Researcher: The target is a bacterial ferredoxin: MAGGGSVSAPSTEANGKRGPRGTVVIDAERCKGCELCIPACPPEVLRMSSNRNASGYLLPELLEGCTGCGACLMVCPDFCFEVYRFDPKAAEGA

The starting binder is a nanobody: QVQLQESGGGLVQPGGSLRLSCAASGFTHDNYLLSWVRQAPGEGREWVSTIEERNGGTYYADSVKGRFTIARDNVKNTLYLLMDSLKSDDTAVYYCARMEFDIPTQPYWGQGTQVTVSS

Folding the sequences together gives this model.
């Protein structure tokens, strides 16, 4: 089963409960391609892409399944990530 | 005022064990995660482990799986990292971090505790 990266996830039909969901926004121009965020991501949903910023550094890209844990932000020396997490209270009330 | 304070670091032999503690005070927000992050001299920061506040779910970096255990005591408001089978590569300053959500997302950091694994 794929991680919870889909907007409504395949598991939202009759029985779809997923763990915490989140996303990150990557500030491409701050990134210097250090790759520290890749091994830091617990669901393993970050990888380096072929895209470069204006300074020529390769950028990470986000795959589906982010939980919003913030590990990438915690290890990034250039503070490239903004972390967002879906409201757990709304999920509990659903 | 909020504070995270780590303790429990020290010098151990390879194969040894330590328990790190992180005492939290002053926090009132209820949507957060707790993590351990480490940094060896001359290296970038490395995420170690995370525990989710509400469901207790735990996550570990591949480099520590099977050797480290993250735990939380809600009565004492204290985060732990139980480290077994320590290796020289585990030598680092260990920080606890608190990631709060539903407000502008920001991490809070402790001051760090030194762990040194050397024969």
């Amino acid at each position: 089963m794929a991680g919870g990266g889909s907007v409504s996830a395949p598991s939202t039909e009759a029985n779809g409960k997923r763990g915490p969901r989140g996303t990150v926004v990557i500030d491409a121009e701050r990134c210097k391609g250090c790759e520290l965020c890749i091994p830091a991501c617990p669901p393993e949903v970050l990888r380096m892409s072929s895209n470069r910023n204006a300074s020529g550094y390769l950028l990470p890209e986000l795959l589906e399944g982010c939980t919003g844990c913030g590990a990438c932000l915690m290890v990034c020396p250039d503070f490239c990530f903004e972390v967002y997490r879906f409201d757990p209270k709304a999920a509990e009330g659903a | 005022q909020v504070q995270l304070q780590e303790s429990g670091g020290g010098l151990v032999q390879p194969g040894g064990s330590l328990r790190l503690s992180c005492a939290a005070s002053g926090f009132t927000h209820d949507n957060y995660l707790l993590s351990w992050v480490r940094q060896a001299p001359g290296e970038g920061r490395e995420w170690v482990s995370t525990i989710e506040e509400r469901n207790g779910g735990t996550y570990y970096a591949d480099s520590v799986k099977g050797r480290f255990t993250i735990a939380r005591d809600n009565v004492k408001n204290t985060l732990y990292l139980l480290m077994d089978s320590l290796k020289s590569d585990d030598t680092a300053v260990y920080y606890c971090a608190r990631m709060e959500f539903d407000i502008p997302t920001q991490p809070y950091w402790g001051q760090g505790t030194q762990v040194t694994v050397s024969s």

Where is the site?

Modeller: It spans the target's helical residues L36, A40, A71 and L73 to V75, strand residues V83 and R85, and loop residues P42, E44, G68 to G70, C76, P77 and D87. All structures and outcomes here are computed, not measured. Numbering runs sequentially along each chain rather than by an antibody scheme.

Researcher: True or false: M99→T, in the binder's CDR3, weakens predicted binding.

Modeller: The starting design, our incumbent, has no reliable pose, so its residues' contacts are unknown. True, predicted binding weakens. The mutant cannot be placed confidently either, leaving the cause open.

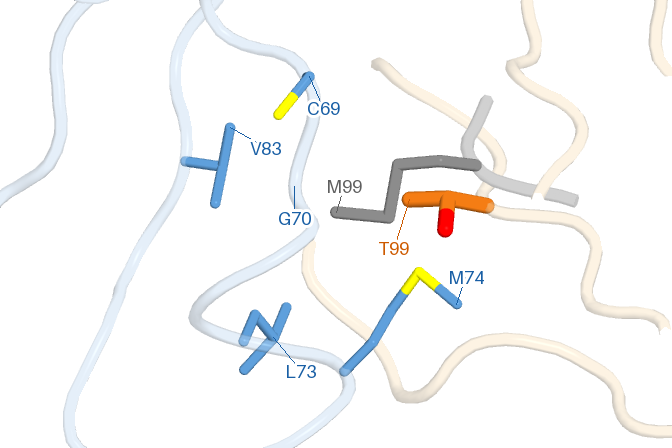
M99→T, with the old side chain gray, the new one orange, and target residues including G70, L73 and M74 blue. Throughout, dashed lines are the polar contacts of just the one model drawn; the description keeps to bonds found in a majority of the models.

Researcher: Assume E52→D shortens an acidic side chain in CDR2. Is binding predicted to drop?

Modeller: Yes, it is predicted to drop, although the charge is kept. The pose stays uncertain, so no contact can be blamed.

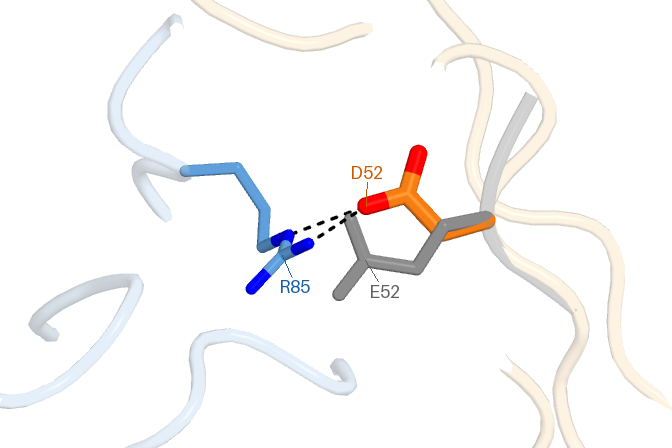
E52→D near target R85, with the old binder laid onto the new pose.

Researcher: Does removing that side chain, with E52→G, help or hurt?

Modeller: It hurts predicted binding. Glycine might loosen the loop, but there is no dependable pose to check against.

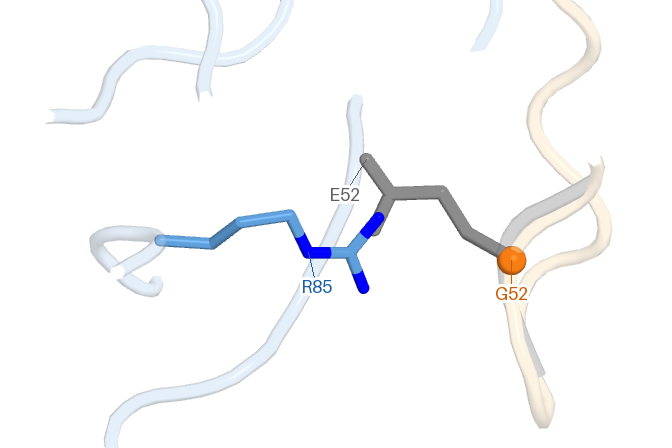
E52→G and target R85, with the old binder superimposed on the new pose.

Researcher: Should I expect A97→Q, at the base of CDR3, to boost binding?

Modeller: No, expect a decline. Glutamine may be too bulky here, though this design's placement is also unresolved.

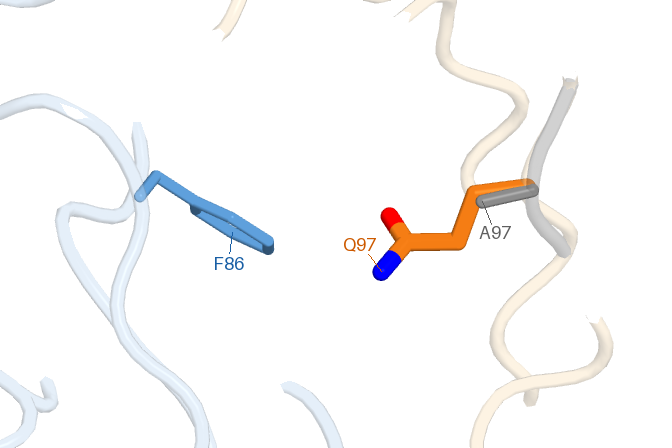
A97→Q and target F86, with the old binder overlaid on the new pose.

Researcher: Characterise the effect of D30→Q, which removes a charge from CDR1.

Modeller: Unfavourable: predicted binding suffers. No trustworthy contacts emerge to explain why.

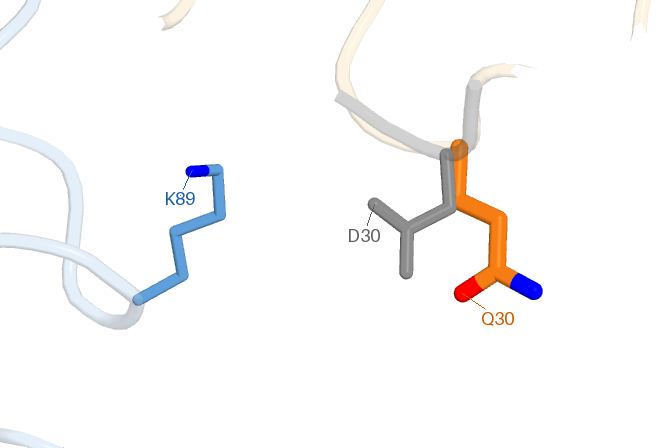
D30→Q, shown with target K89.

Researcher: True or false: making CDR2 more hydrophobic with E52→I weakens binding.

Modeller: True, it is modelled as weaker, again without a settled pose. Since aspartate, glycine and isoleucine all lose, glutamate's length and charge may both matter.

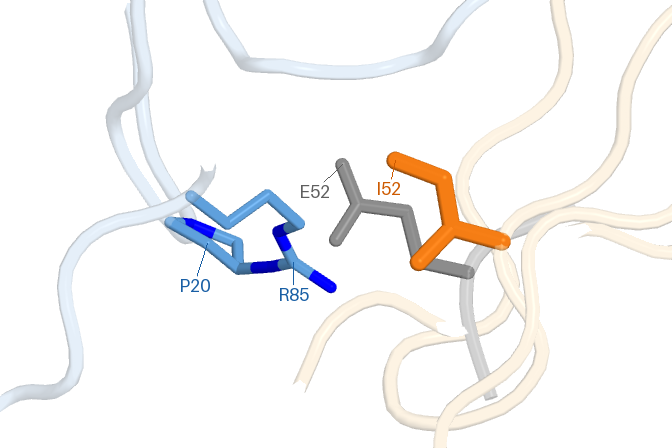
E52→I, shown with target P20 and R85.

Researcher: Assume S35→V is introduced at the end of CDR1. Is binding predicted to drop?

Modeller: Yes, predicted to drop. A small hydroxyl-bearing side chain becomes a branched hydrocarbon, but the complex is too uncertain to say why that matters.

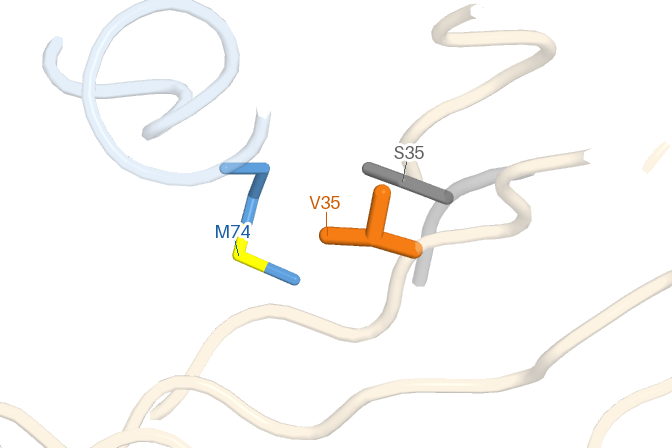
S35→V, shown with target M74.

Researcher: Does L33→R, also in CDR1, help or hurt?

Modeller: It hurts in the prediction. A long, positive side chain may fit poorly, though no firm pose supports that. The starting design remains the incumbent.

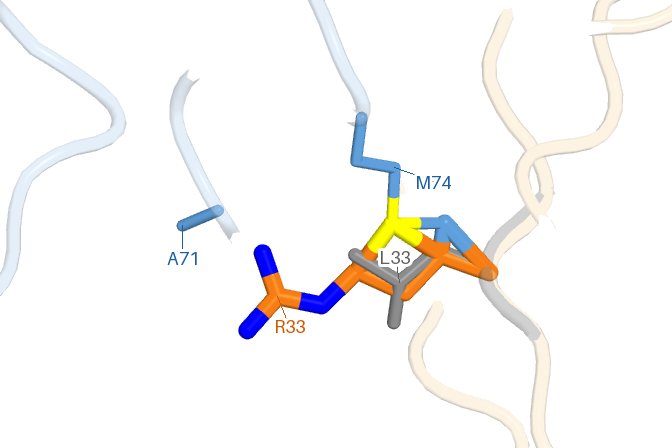
L33→R with target A71 and M74, the old binder laid onto the new pose.

Researcher: Should I expect Y59→S, in CDR2, to boost binding?

Modeller: Yes, a large boost is predicted, and this design becomes the incumbent. The binder now has a credible pose, in which S59 only grazes target P42. So slight a contact suggests that the benefit comes from removing an obstructive tyrosine ring.

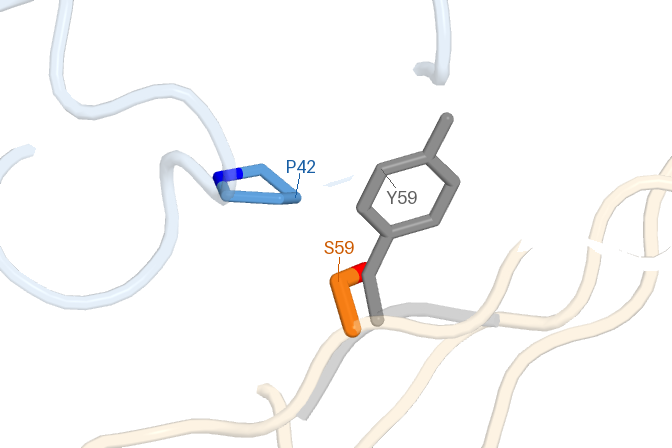
Y59→S, shown with target P42.

Researcher: In this incumbent, the binder's A97 rests against target M74. Characterise the effect of A97→I.

Modeller: Strongly unfavourable: predicted binding suffers greatly, and the pose becomes unreliable. Glutamine also loses here, so there is probably room for only a small side chain.

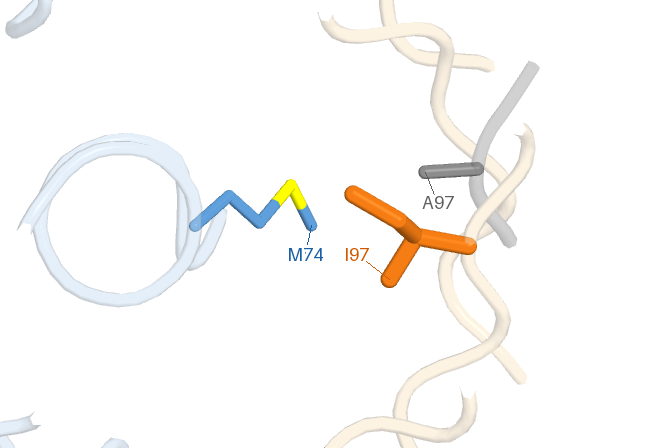
A97→I, shown with target M74.

Researcher: P107, in CDR3, lies against target L73. True or false: P107→R weakens binding.

Modeller: True, predicted binding is far weaker, and no new contacts can be assigned with confidence. A charged group is plausibly costly beside this hydrophobic part of the target.

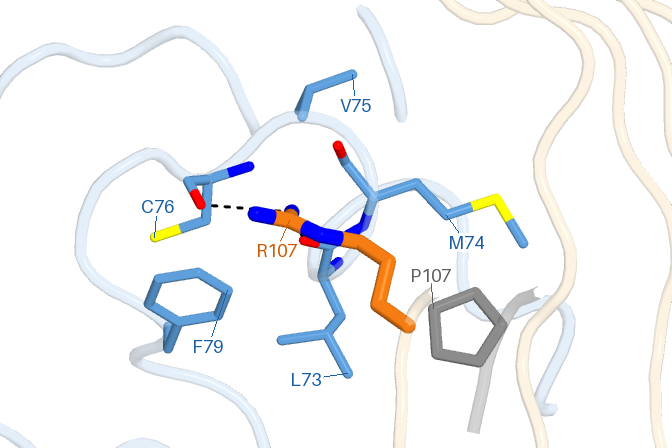
P107→R, shown with target L73 to C76 and F79.

Researcher: The binder's L33 makes a packing contact with target C69. Does L33→N help or hurt?

Modeller: It helps predicted binding, and the new incumbent carries it alongside Y59→S. N33 hydrogen-bonds to the backbone of C69, while the binder's M99 gains contact with target L73. A compact amide probably suits that backbone better than leucine, whose side chain cannot hydrogen-bond, or the much longer arginine.

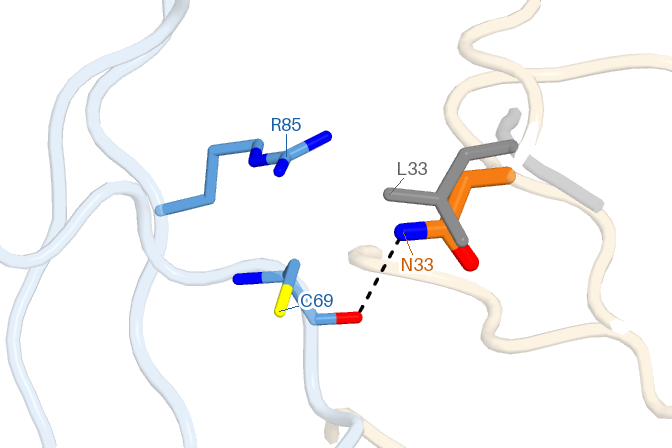
L33→N, shown with target C69 and R85.

Researcher: M99 in CDR3 now sits against target G70, L73 and M74. Should I expect M99→I to boost binding?

Modeller: No, expect a steep decline. I99 keeps G70 and M74 but loses L73, and the binder's D102 comes close to target D87, pairing like charges. Isoleucine and threonine both branch near the backbone and both lose, so methionine's flexible reach may be what counts.

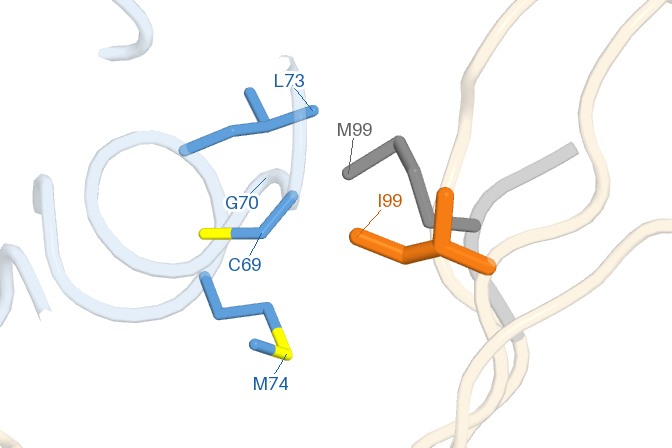
M99→I, shown with target C69, G70, L73 and M74.

Researcher: F101, in CDR3, touches target G68, C69 and R85. Characterise the effect of F101→A.

Modeller: Very unfavourable: computed binding falls sharply, and the binder no longer has a convincing placement. A methyl group presumably cannot cover the surface that the ring does.

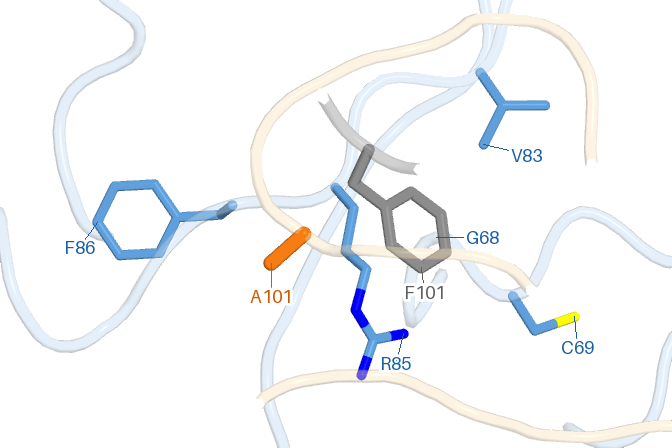
F101→A, shown with target G68, C69, V83, R85 and F86.

Researcher: The binder's P107 still contacts target L73. Assume P107→L is introduced. Is binding predicted to drop?

Modeller: No, it is predicted to rise, making this the incumbent. L107 reaches both L73 and M74 on the target. Elsewhere in CDR3, A97 regains a contact with M74 that the previous incumbent lacks, while M99 gives up L73. Given arginine's result, the likely benefit is added hydrophobic surface rather than size alone.

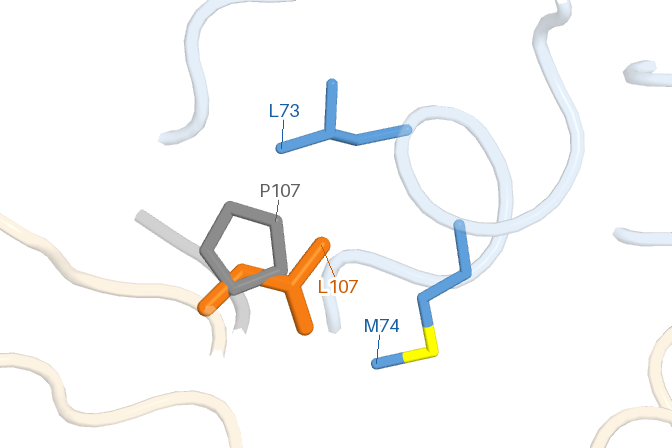
P107→L, shown with target L73 and M74.

Researcher: In this incumbent, the binder's F101 leans only on target R85. True or false: F101→D weakens binding.

Modeller: True, it is predicted to be much weaker. D101 still touches R85 but forms no salt bridge, and the binder's M99 picks up target C69 and V83 without rescuing the design. Together with the alanine result, this suggests that the ring's broad surface matters more than an opposite charge.

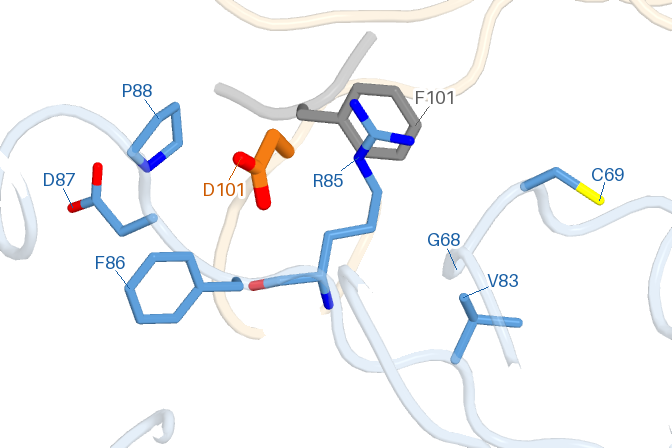
F101→D, shown with target residues including C69, V83, R85 and D87.

Researcher: Which design ranks highest overall?

Modeller: The one combining the mutations L33→N, Y59→S and P107→L: QVQLQESGGGLVQPGGSLRLSCAASGFTHDNYNLSWVRQAPGEGREWVSTIEERNGGTSYADSVKGRFTIARDNVKNTLYLLMDSLKSDDTAVYYCARMEFDIPTQLYWGQGTQVTVSS

Its predicted binding is far better than the starting design's, with moderate confidence in the interface.

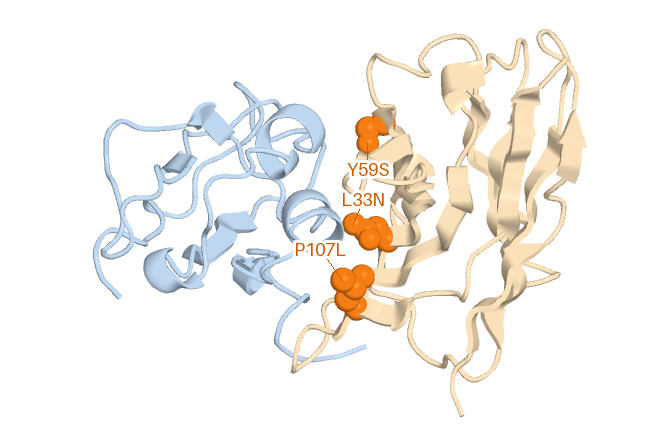
The whole final complex, with the target pale blue, the binder pale orange, and side chains that differ from the start as orange spheres.

Researcher: What does this target want from a binder?

Modeller: The predictions favour a largely hydrophobic cradle around target M74, formed by the binder's S35, V37, A97, M99, L107 and W109. Within it, they prefer small residues at 35 and 97, flexible methionine at 99, and leucine at 107, which also covers target L73.

Around that centre, they favour a short amide at binder position 33 for the backbone of target C69, and an aromatic ring at 101 against target R85. The binder's E52 and R54 form salt bridges with target R85 and D87, respectively.

In the framework, W47 covers target A40, P42 and A71, while R45 touches target V75 and hydrogen-bonds to the backbone of M74 and C76. The binder's D62 sits near target E44, a possible repulsion. No mutation here tests the framework contacts or R54.

In the binder, the predictions argue against tyrosine at 59, bulk at 97, branching near the backbone at 35 or 99, arginine at 33 or 107, and giving up either the glutamate at 52 or the ring at 101.